Designing a minibinder against a Streptomyces CBS domain-containing protein

The target is a CBS domain-containing protein from Streptomyces: MTPMTSIPPMTTVLPRAHRSGRADGTGLTARDAMLHAPGPQVDDHMAVDVALSVLIGARVPHLLLQDEDGRCAGLVTRAQLTAHRGGSWFSDRTRLRDIPLDRGPFTASAAALGDAEAAMRVRILNVSPVVDDHGYALGVLALTP

The starting binder is: MKIRKVIFVDKINETYYLNTYDIDDIDNVEVESISEDEVKEYLKKYEAEKILSPGFSVYILKN

Structure prediction before any mutation:
Amino acid sequence: MTPMTSIPPMTTVLPRAHRSGRADGTGLTARDAMLHAPGPQVDDHMAVDVALSVLIGARVPHLLLQDEDGRCAGLVTRAQLTAHRGGSWFSDRTRLRDIPLDRGPFTASAAALGDAEAAMRVRILNVSPVVDDHGYALGVLALTP
Amino acid sequence: MKIRKVIFVDKINETYYLNTYDIDDIDNVEVESISEDEVKEYLKKYEAEKILSPGFSVYILKN
Repeated sequence: MTPMTSIPPMTTVLPRAHRSGRADGTGLTARDAMLHAPGPQVDDHMAVDVALSVLIGARVPHLLLQDEDGRCAGLVTRAQLTAHRGGSWFSDRTRLRDIPLDRGPFTASAAALGDAEAAMRVRILNVSPVVDDHGYALGVLALTP
Repeated sequence: MKIRKVIFVDKINETYYLNTYDIDDIDNVEVESISEDEVKEYLKKYEAEKILSPGFSVYILKN
């Protein structure tokens, strides 16, 4: 039996006559390629086990962290939450602030897509918040395999 | 096996879901649509960790 969840092909590639012949200095931005649903935003005082339950209840693959002004303060994935919940997820009440997760720099919405993706690869990130000029999350950029 | 129940309230659509899962098998979540009155009954019977947001609320039920 095949897995019930499948990701549709991310790439709908239009034929491109000459990629090297495109207009200079213009290309896709992070905003153009981002997924527009940033998901729930939580603060870093939240326990890992609580955050995992929020993620499950909201049926999202990741959570954004926000500061007290509502600006993006990080992103935590399901894998990161699962990896740090320990053997007894009620013990120690590890907080999001206590685990390694993406705390920035985040992807600027106007950044050239290639530059944004290269920066993510340097930081070994598969997903990054995309933020506006005020630091508010607009969505998330995911690298395709 | 430890079972967790999480109520998700979609404030925009006014829908309510009870998510039930084993904390050791989080890829297999039972989802049940419930009424607002049922949410009230759960919150009367159980203490809950409450996460309140503009578009949704999450209640993590305790014993």

All structures and binding effects described here are computed estimates that experiments would have to confirm.

Does the I23Y+I60Y mutant retain, exceed or fall short of the starting binder's predicted binding? It falls short. Originally, the binder's loop residue I23 makes a backbone hydrogen bond to target R85, and I60, on strand 5, rests against target V50 and S53. The tyrosines may be too bulky, but the mutant cannot be placed reliably enough to tell. Only improvements are carried forward, so the start remains our baseline.

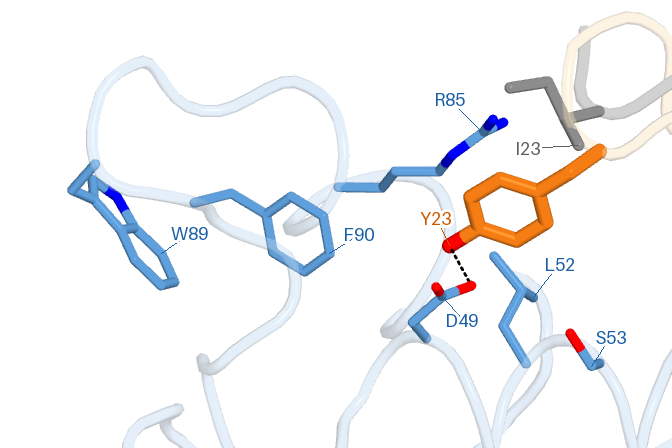
I23Y is shown with the old side chain gray, the new one orange and target residues, including D49, L52 and R85, blue. These views use one predicted model apiece and draw its polar contacts as dashes; the discussion ignores those that don't recur across predictions.

If you try Y21F+K62L, what would you anticipate? A predicted improvement, which becomes the baseline. On strand 2, F21 gives up tyrosine's hydrogen bond to target S53 and packs against both S53 and I56, suggesting that this patch prefers a nonpolar ring. Binder K2 and D24 gain salt bridges to target D92 and R85, respectively. Loop position 62 makes no lasting contact either way, though it may still contribute.

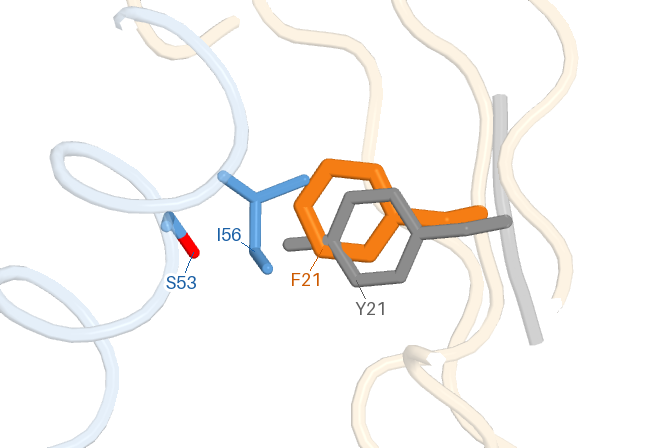
Y21F is shown beside target S53 and I56.

Is F8Y+F21Q predicted to bind worse than the baseline? Yes, it is. Y8, on strand 1, keeps target A58 but loses G57, while the polar Q21 loses target I56. The binder shifts and its D24 salt bridge breaks. Poorer coverage of the target's helix is a plausible cause.

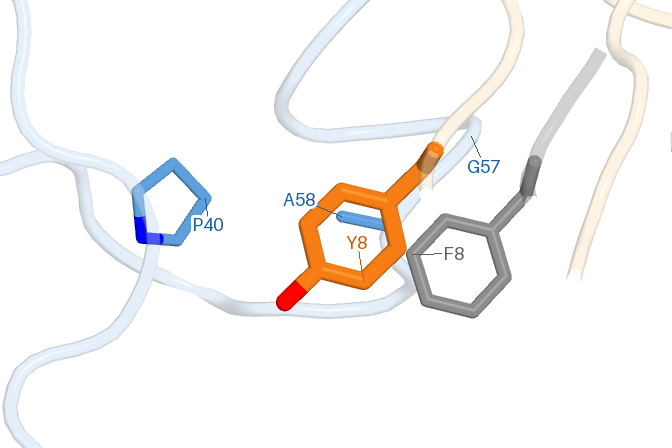
F8Y is shown with target P40, G57 and A58.

Does F8Q+F21I match, beat or trail the baseline in predicted binding? It trails. Q8 gains a hydrogen bond to the backbone of target A58, but I21 no longer reaches target I56. The new bond apparently cannot make up for removing both rings.

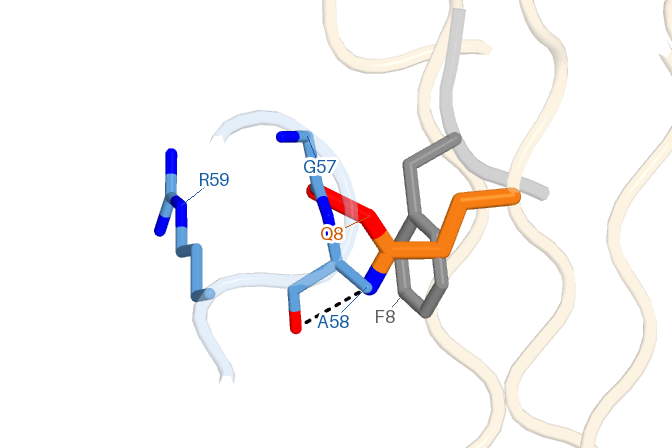
F8Q is shown with target G57, A58 and R59.

What would you expect from I26L+I60E? A decline in predicted binding. In the binder's loop, L26 still touches target I56 and R78 but loses L52 and the backbone hydrogen bond to R78. E60 hydrogen-bonds to target S53, yet brings a charge against the nonpolar V50. Either substitution could be responsible.

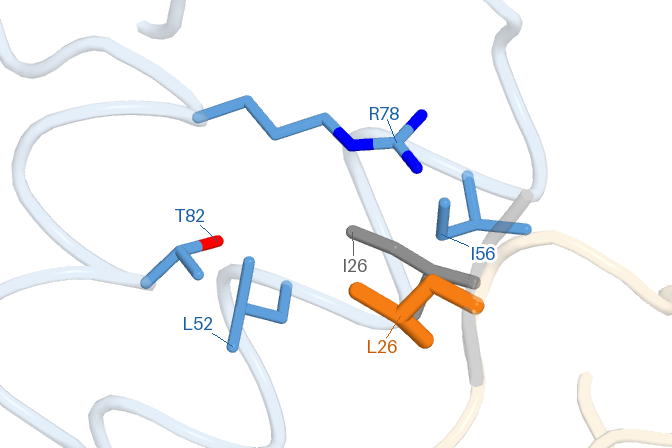
I26L is shown with target L52, I56 and R78.

Is K2Y+I26Y computed to be a weaker binder? Yes. Replacing the loop lysine removes its salt bridge to target D92, while Y26 keeps target L52 and I56 but loses R78. Neither ring appears to supply anything in return.

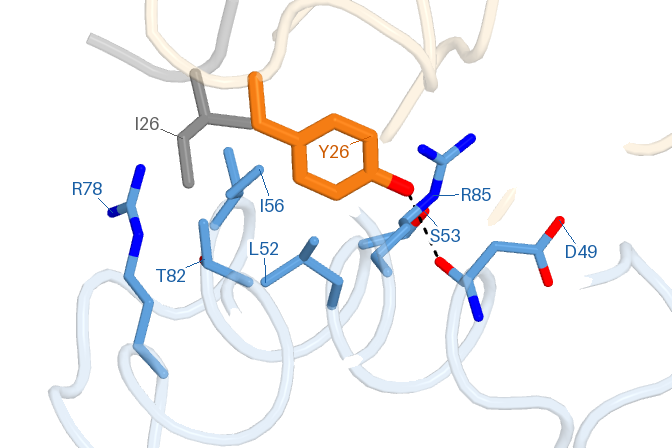
I26Y is shown with target L52, I56 and R78.

Does D24R+E49D preserve, raise or lower predicted binding? It lowers it. Reversing the charge at loop position 24 removes the salt bridge to target R85 and probably introduces repulsion. Binder position 49, on strand 4, only grazes target V50 with either acid.

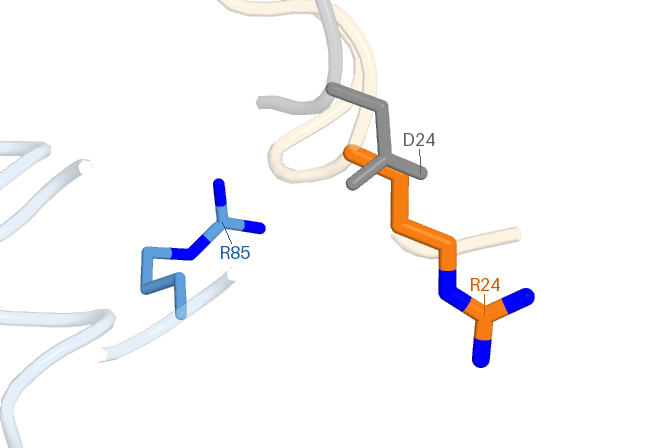
D24R is shown beside target R85.

How do you think N19L+F21I fares? Predicted binding declines. On strand 2, leucine cannot make asparagine's hydrogen bond to target R59. I21 reaches both target S53 and I56 this time, but binder I23 loses its contact with target L52.

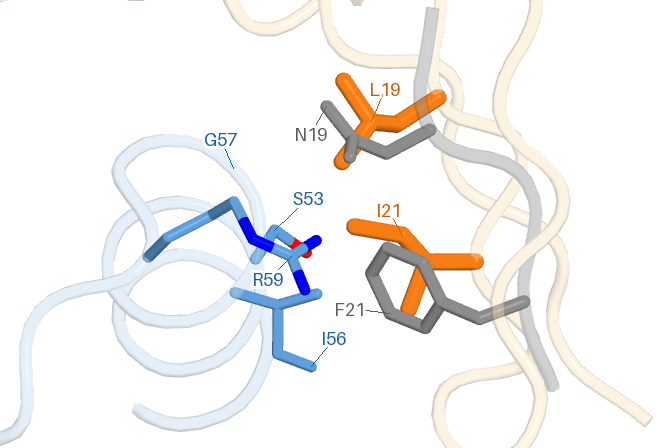
N19L+F21I is shown with target S53, I56, G57 and R59.

Is I23L+V31E predicted to bind worse? No, better, and it becomes the baseline. L23 lies against target D49 and L52 and makes a backbone hydrogen bond to R85. On strand 3, E31 turns simple packing against target R59 into a salt bridge, while binder K2 switches from target D92 to D49. Both shape and charge pairing may help.

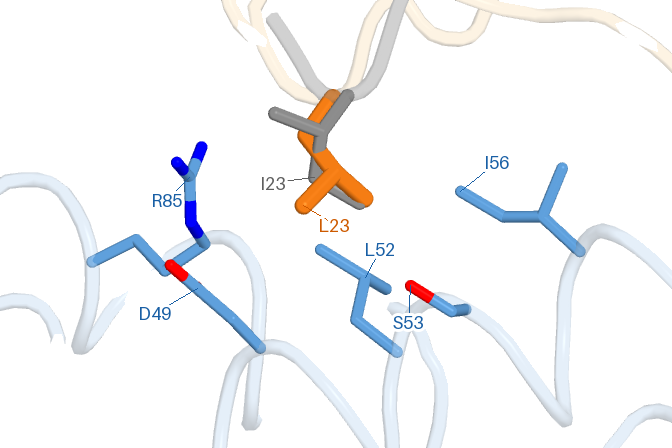
I23L is shown with target D49, L52 and R85.

Does F8L+I51V retain, exceed or fall short of the baseline's predicted binding? It exceeds it, so both substitutions stay. L8 keeps the contact with target A58, and V51, on strand 4, moves from target V54 to V42. Binder V6, S53 and F56 pick up target S53, P40 and V60, respectively. Perhaps the smaller side chains let the sheet settle more comfortably.

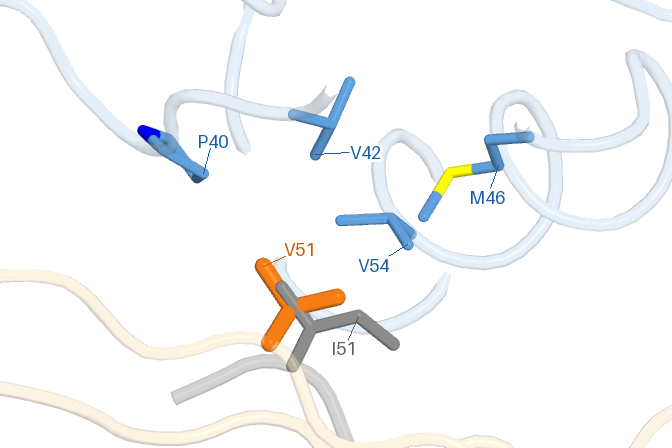
I51V is shown with target P40, V42, M46 and V54.

If you try F21Y+E31V, what happens? Predicted binding drops sharply. Both substitutions restore starting residues: Y21 regains its hydrogen bond to target S53 but loses G57, and V31 forfeits the salt bridge to target R59. An added hydrogen bond is no guarantee of a better design.

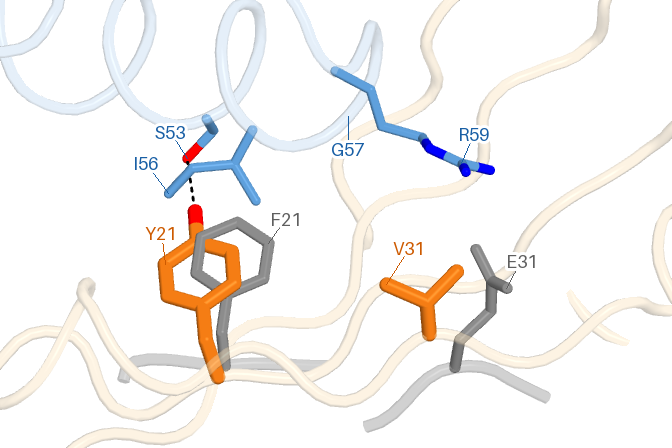
F21Y+E31V is shown with target S53, I56, G57 and R59.

Is N19D+I26T a weaker binder in the predictions? No, it is about equivalent, and the baseline stands. D19 trades a hydrogen bond to the backbone of target G57 for a salt bridge with R59. T26 keeps target I56 and exchanges R78 for L52. The substitutions may both be neutral, or they may cancel.

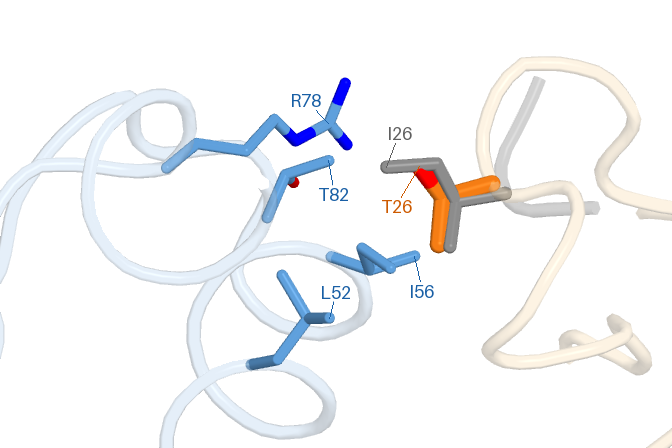
I26T is shown with target L52, I56 and R78.

Does R4L+F21L match, beat or trail the baseline? Its predicted binding trails far behind. Position 4, on strand 1, only brushes target D49 and S53 before and after. L21 keeps target I56 and G57 but loses S53, perhaps because leucine lacks the ring's broad face, although the lost arginine charge could also matter.

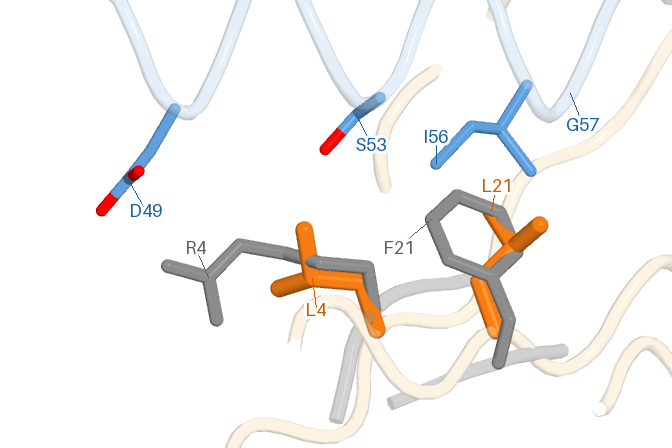
R4L+F21L is shown with target D49, S53, I56 and G57.

What would you anticipate from L23Y+I26V? A predicted decline. Y23 keeps leucine's contacts and adds a hydrogen bond to target D49, but the shorter V26 loses target R78. Farther away, binder S53 and F56 lose target P40 and V60, so lost packing may outweigh the gains.

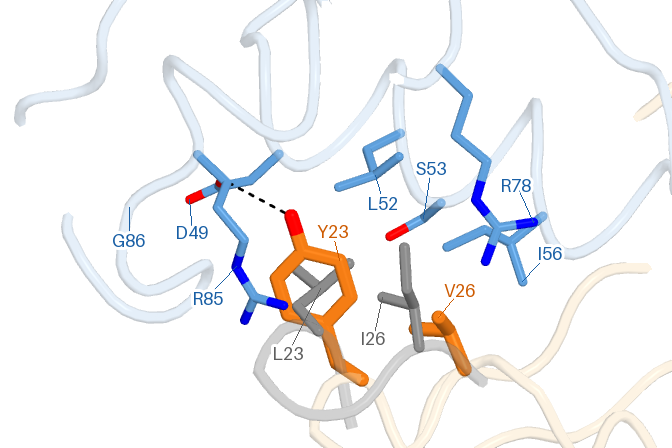
L23Y+I26V is shown with target D49, L52, I56, R78 and R85.

Is F21S+E31D predicted to bind worse? Yes, far worse. D31 still pairs with target R59, whereas the small, polar S21 loses target S53 and G57 and scarcely reaches I56. The missing ring is the likelier cause.

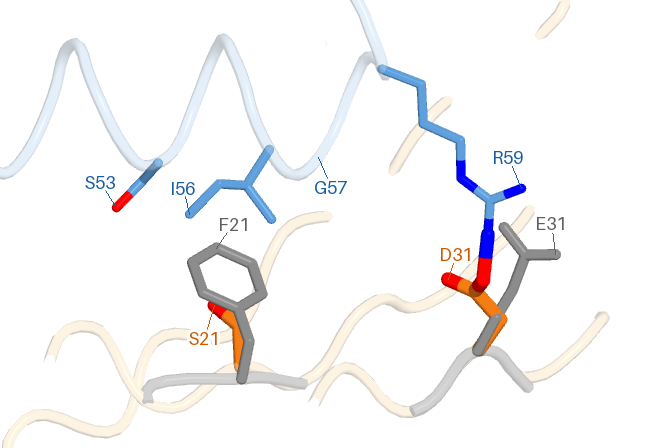
F21S+E31D is shown with target S53, I56, G57 and R59.

Does E49R+F56Y preserve, raise or lower predicted binding? It roughly preserves it, leaving the baseline unchanged. Binder position 49 only skims target M46 and V50 with either charge, which may explain its tolerance. On strand 5, Y56 loses target V60 but stays against P40.

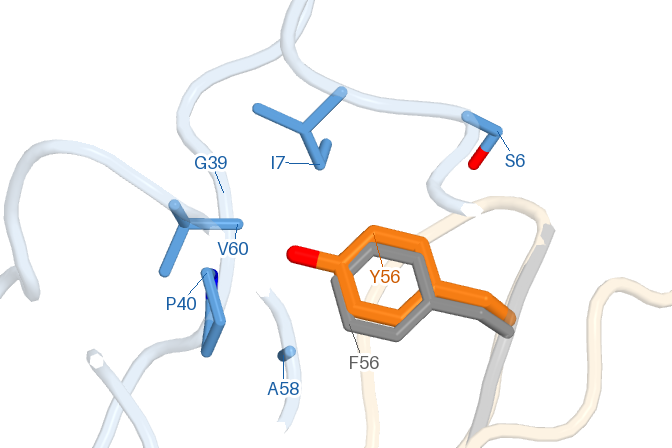
F56Y is shown with target P40, A58 and V60.

What outcome would you expect for F21Y+L23I? A large predicted decline. Y21 again bonds to target S53 while losing G57. I23 keeps the backbone hydrogen bond to target R85 but leaves D49 and L52, and binder K2 loses its salt bridge. New polar contacts elsewhere apparently do not compensate.

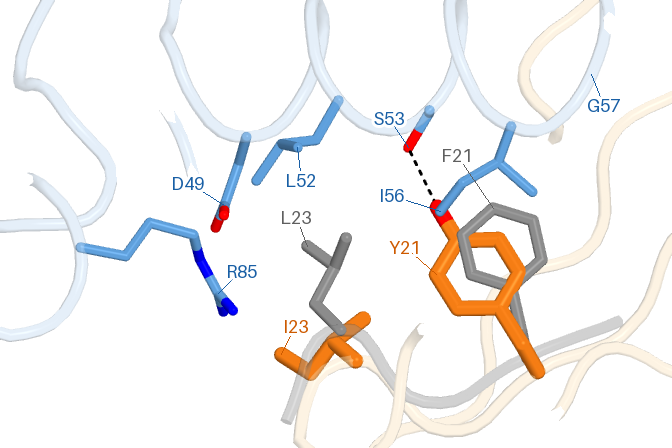
F21Y+L23I is shown with target D49, L52, S53, I56 and R85.

Is I26M+S53V computed to bind worse? Yes. The flexible M26 keeps target I56 but touches T82 in place of R78. On strand 4, V53 meets target P40 as serine does, yet binder F56 loses target P40 and V60. Either region could account for the decline.

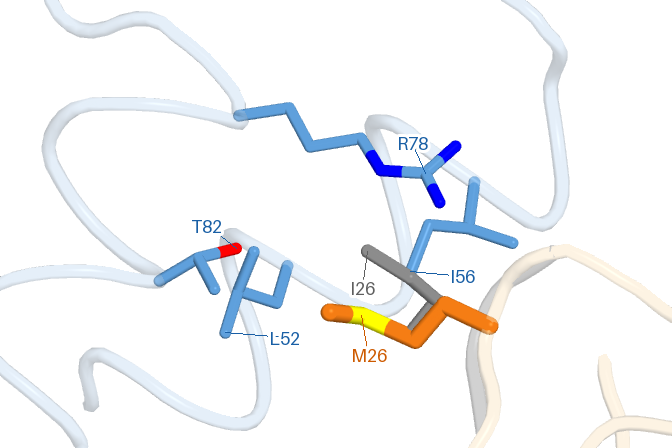
I26M is shown with target I56, R78 and T82.

Does N19D+I60V retain, exceed or fall short of the baseline's predicted binding? It exceeds it, and both substitutions are kept. D19 again forms a salt bridge with target R59, and the smaller V60 still covers target V50, S53 and V54. Binder R4 gains a hydrogen bond to target S53. Charge pairing and an easier fit may both contribute.

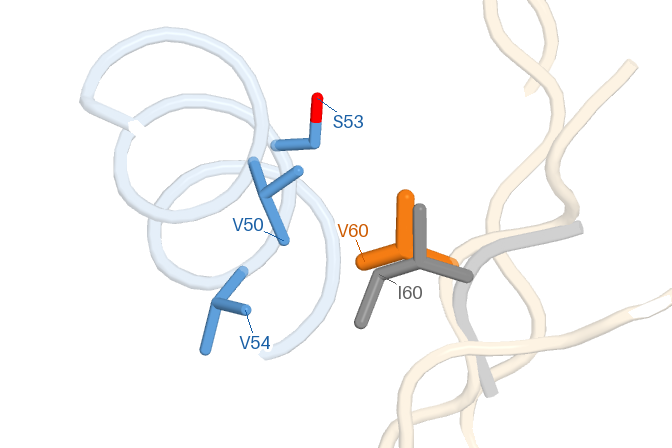
I60V is shown with target V50, S53 and V54.

This mutant is the best design overall, predicted to bind far better than the start and with a confidently modelled interface. It carries F8L+N19D+Y21F+I23L+V31E+I51V+I60V+K62L: MKIRKVILVDKINETYYLDTFDLDDIDNVEEESISEDEVKEYLKKYEAEKVLSPGFSVYVLLN

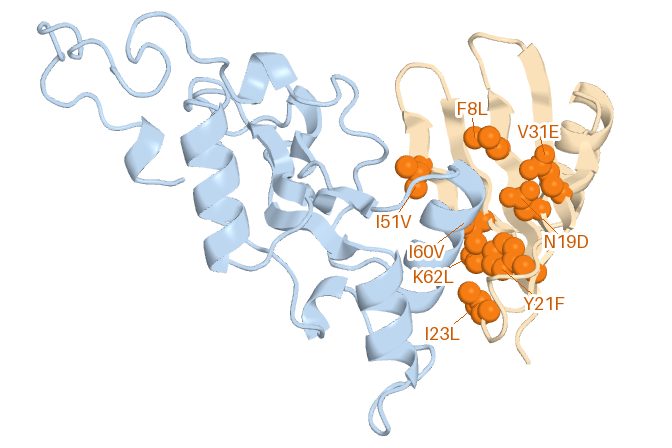
The final complex is shown with the target pale blue, the binder pale orange and side chains that differ from the start as orange spheres.

So what does this target want from a binder? Because the substitutions come in pairs, individual preferences are inferences. The predictions favor nonpolar coverage of the target helix spanning D49 to A58, centered on binder F21, with L23 and I26 in the adjoining loop. Every mutant that replaces F21 fares worse. So does every replacement of I26 except threonine, which breaks even alongside N19D. Elsewhere on the binder's sheet, modest aliphatic side chains are favored at L8, V51 and V60, while position 56 accepts either phenylalanine or tyrosine against target P40.

Around this core, the predictions favor acids facing the target's arginines: binder D19 and E31 for R59, D24 for R85, and D27 for R78. Binder position 49 appears to tolerate a charge reversal. The changes to avoid in the binder are a positive charge at 24, a bulky or charged residue at 60, a larger side chain at 26 and, most consistently, removing the ring at 21 or adding a hydroxyl to it.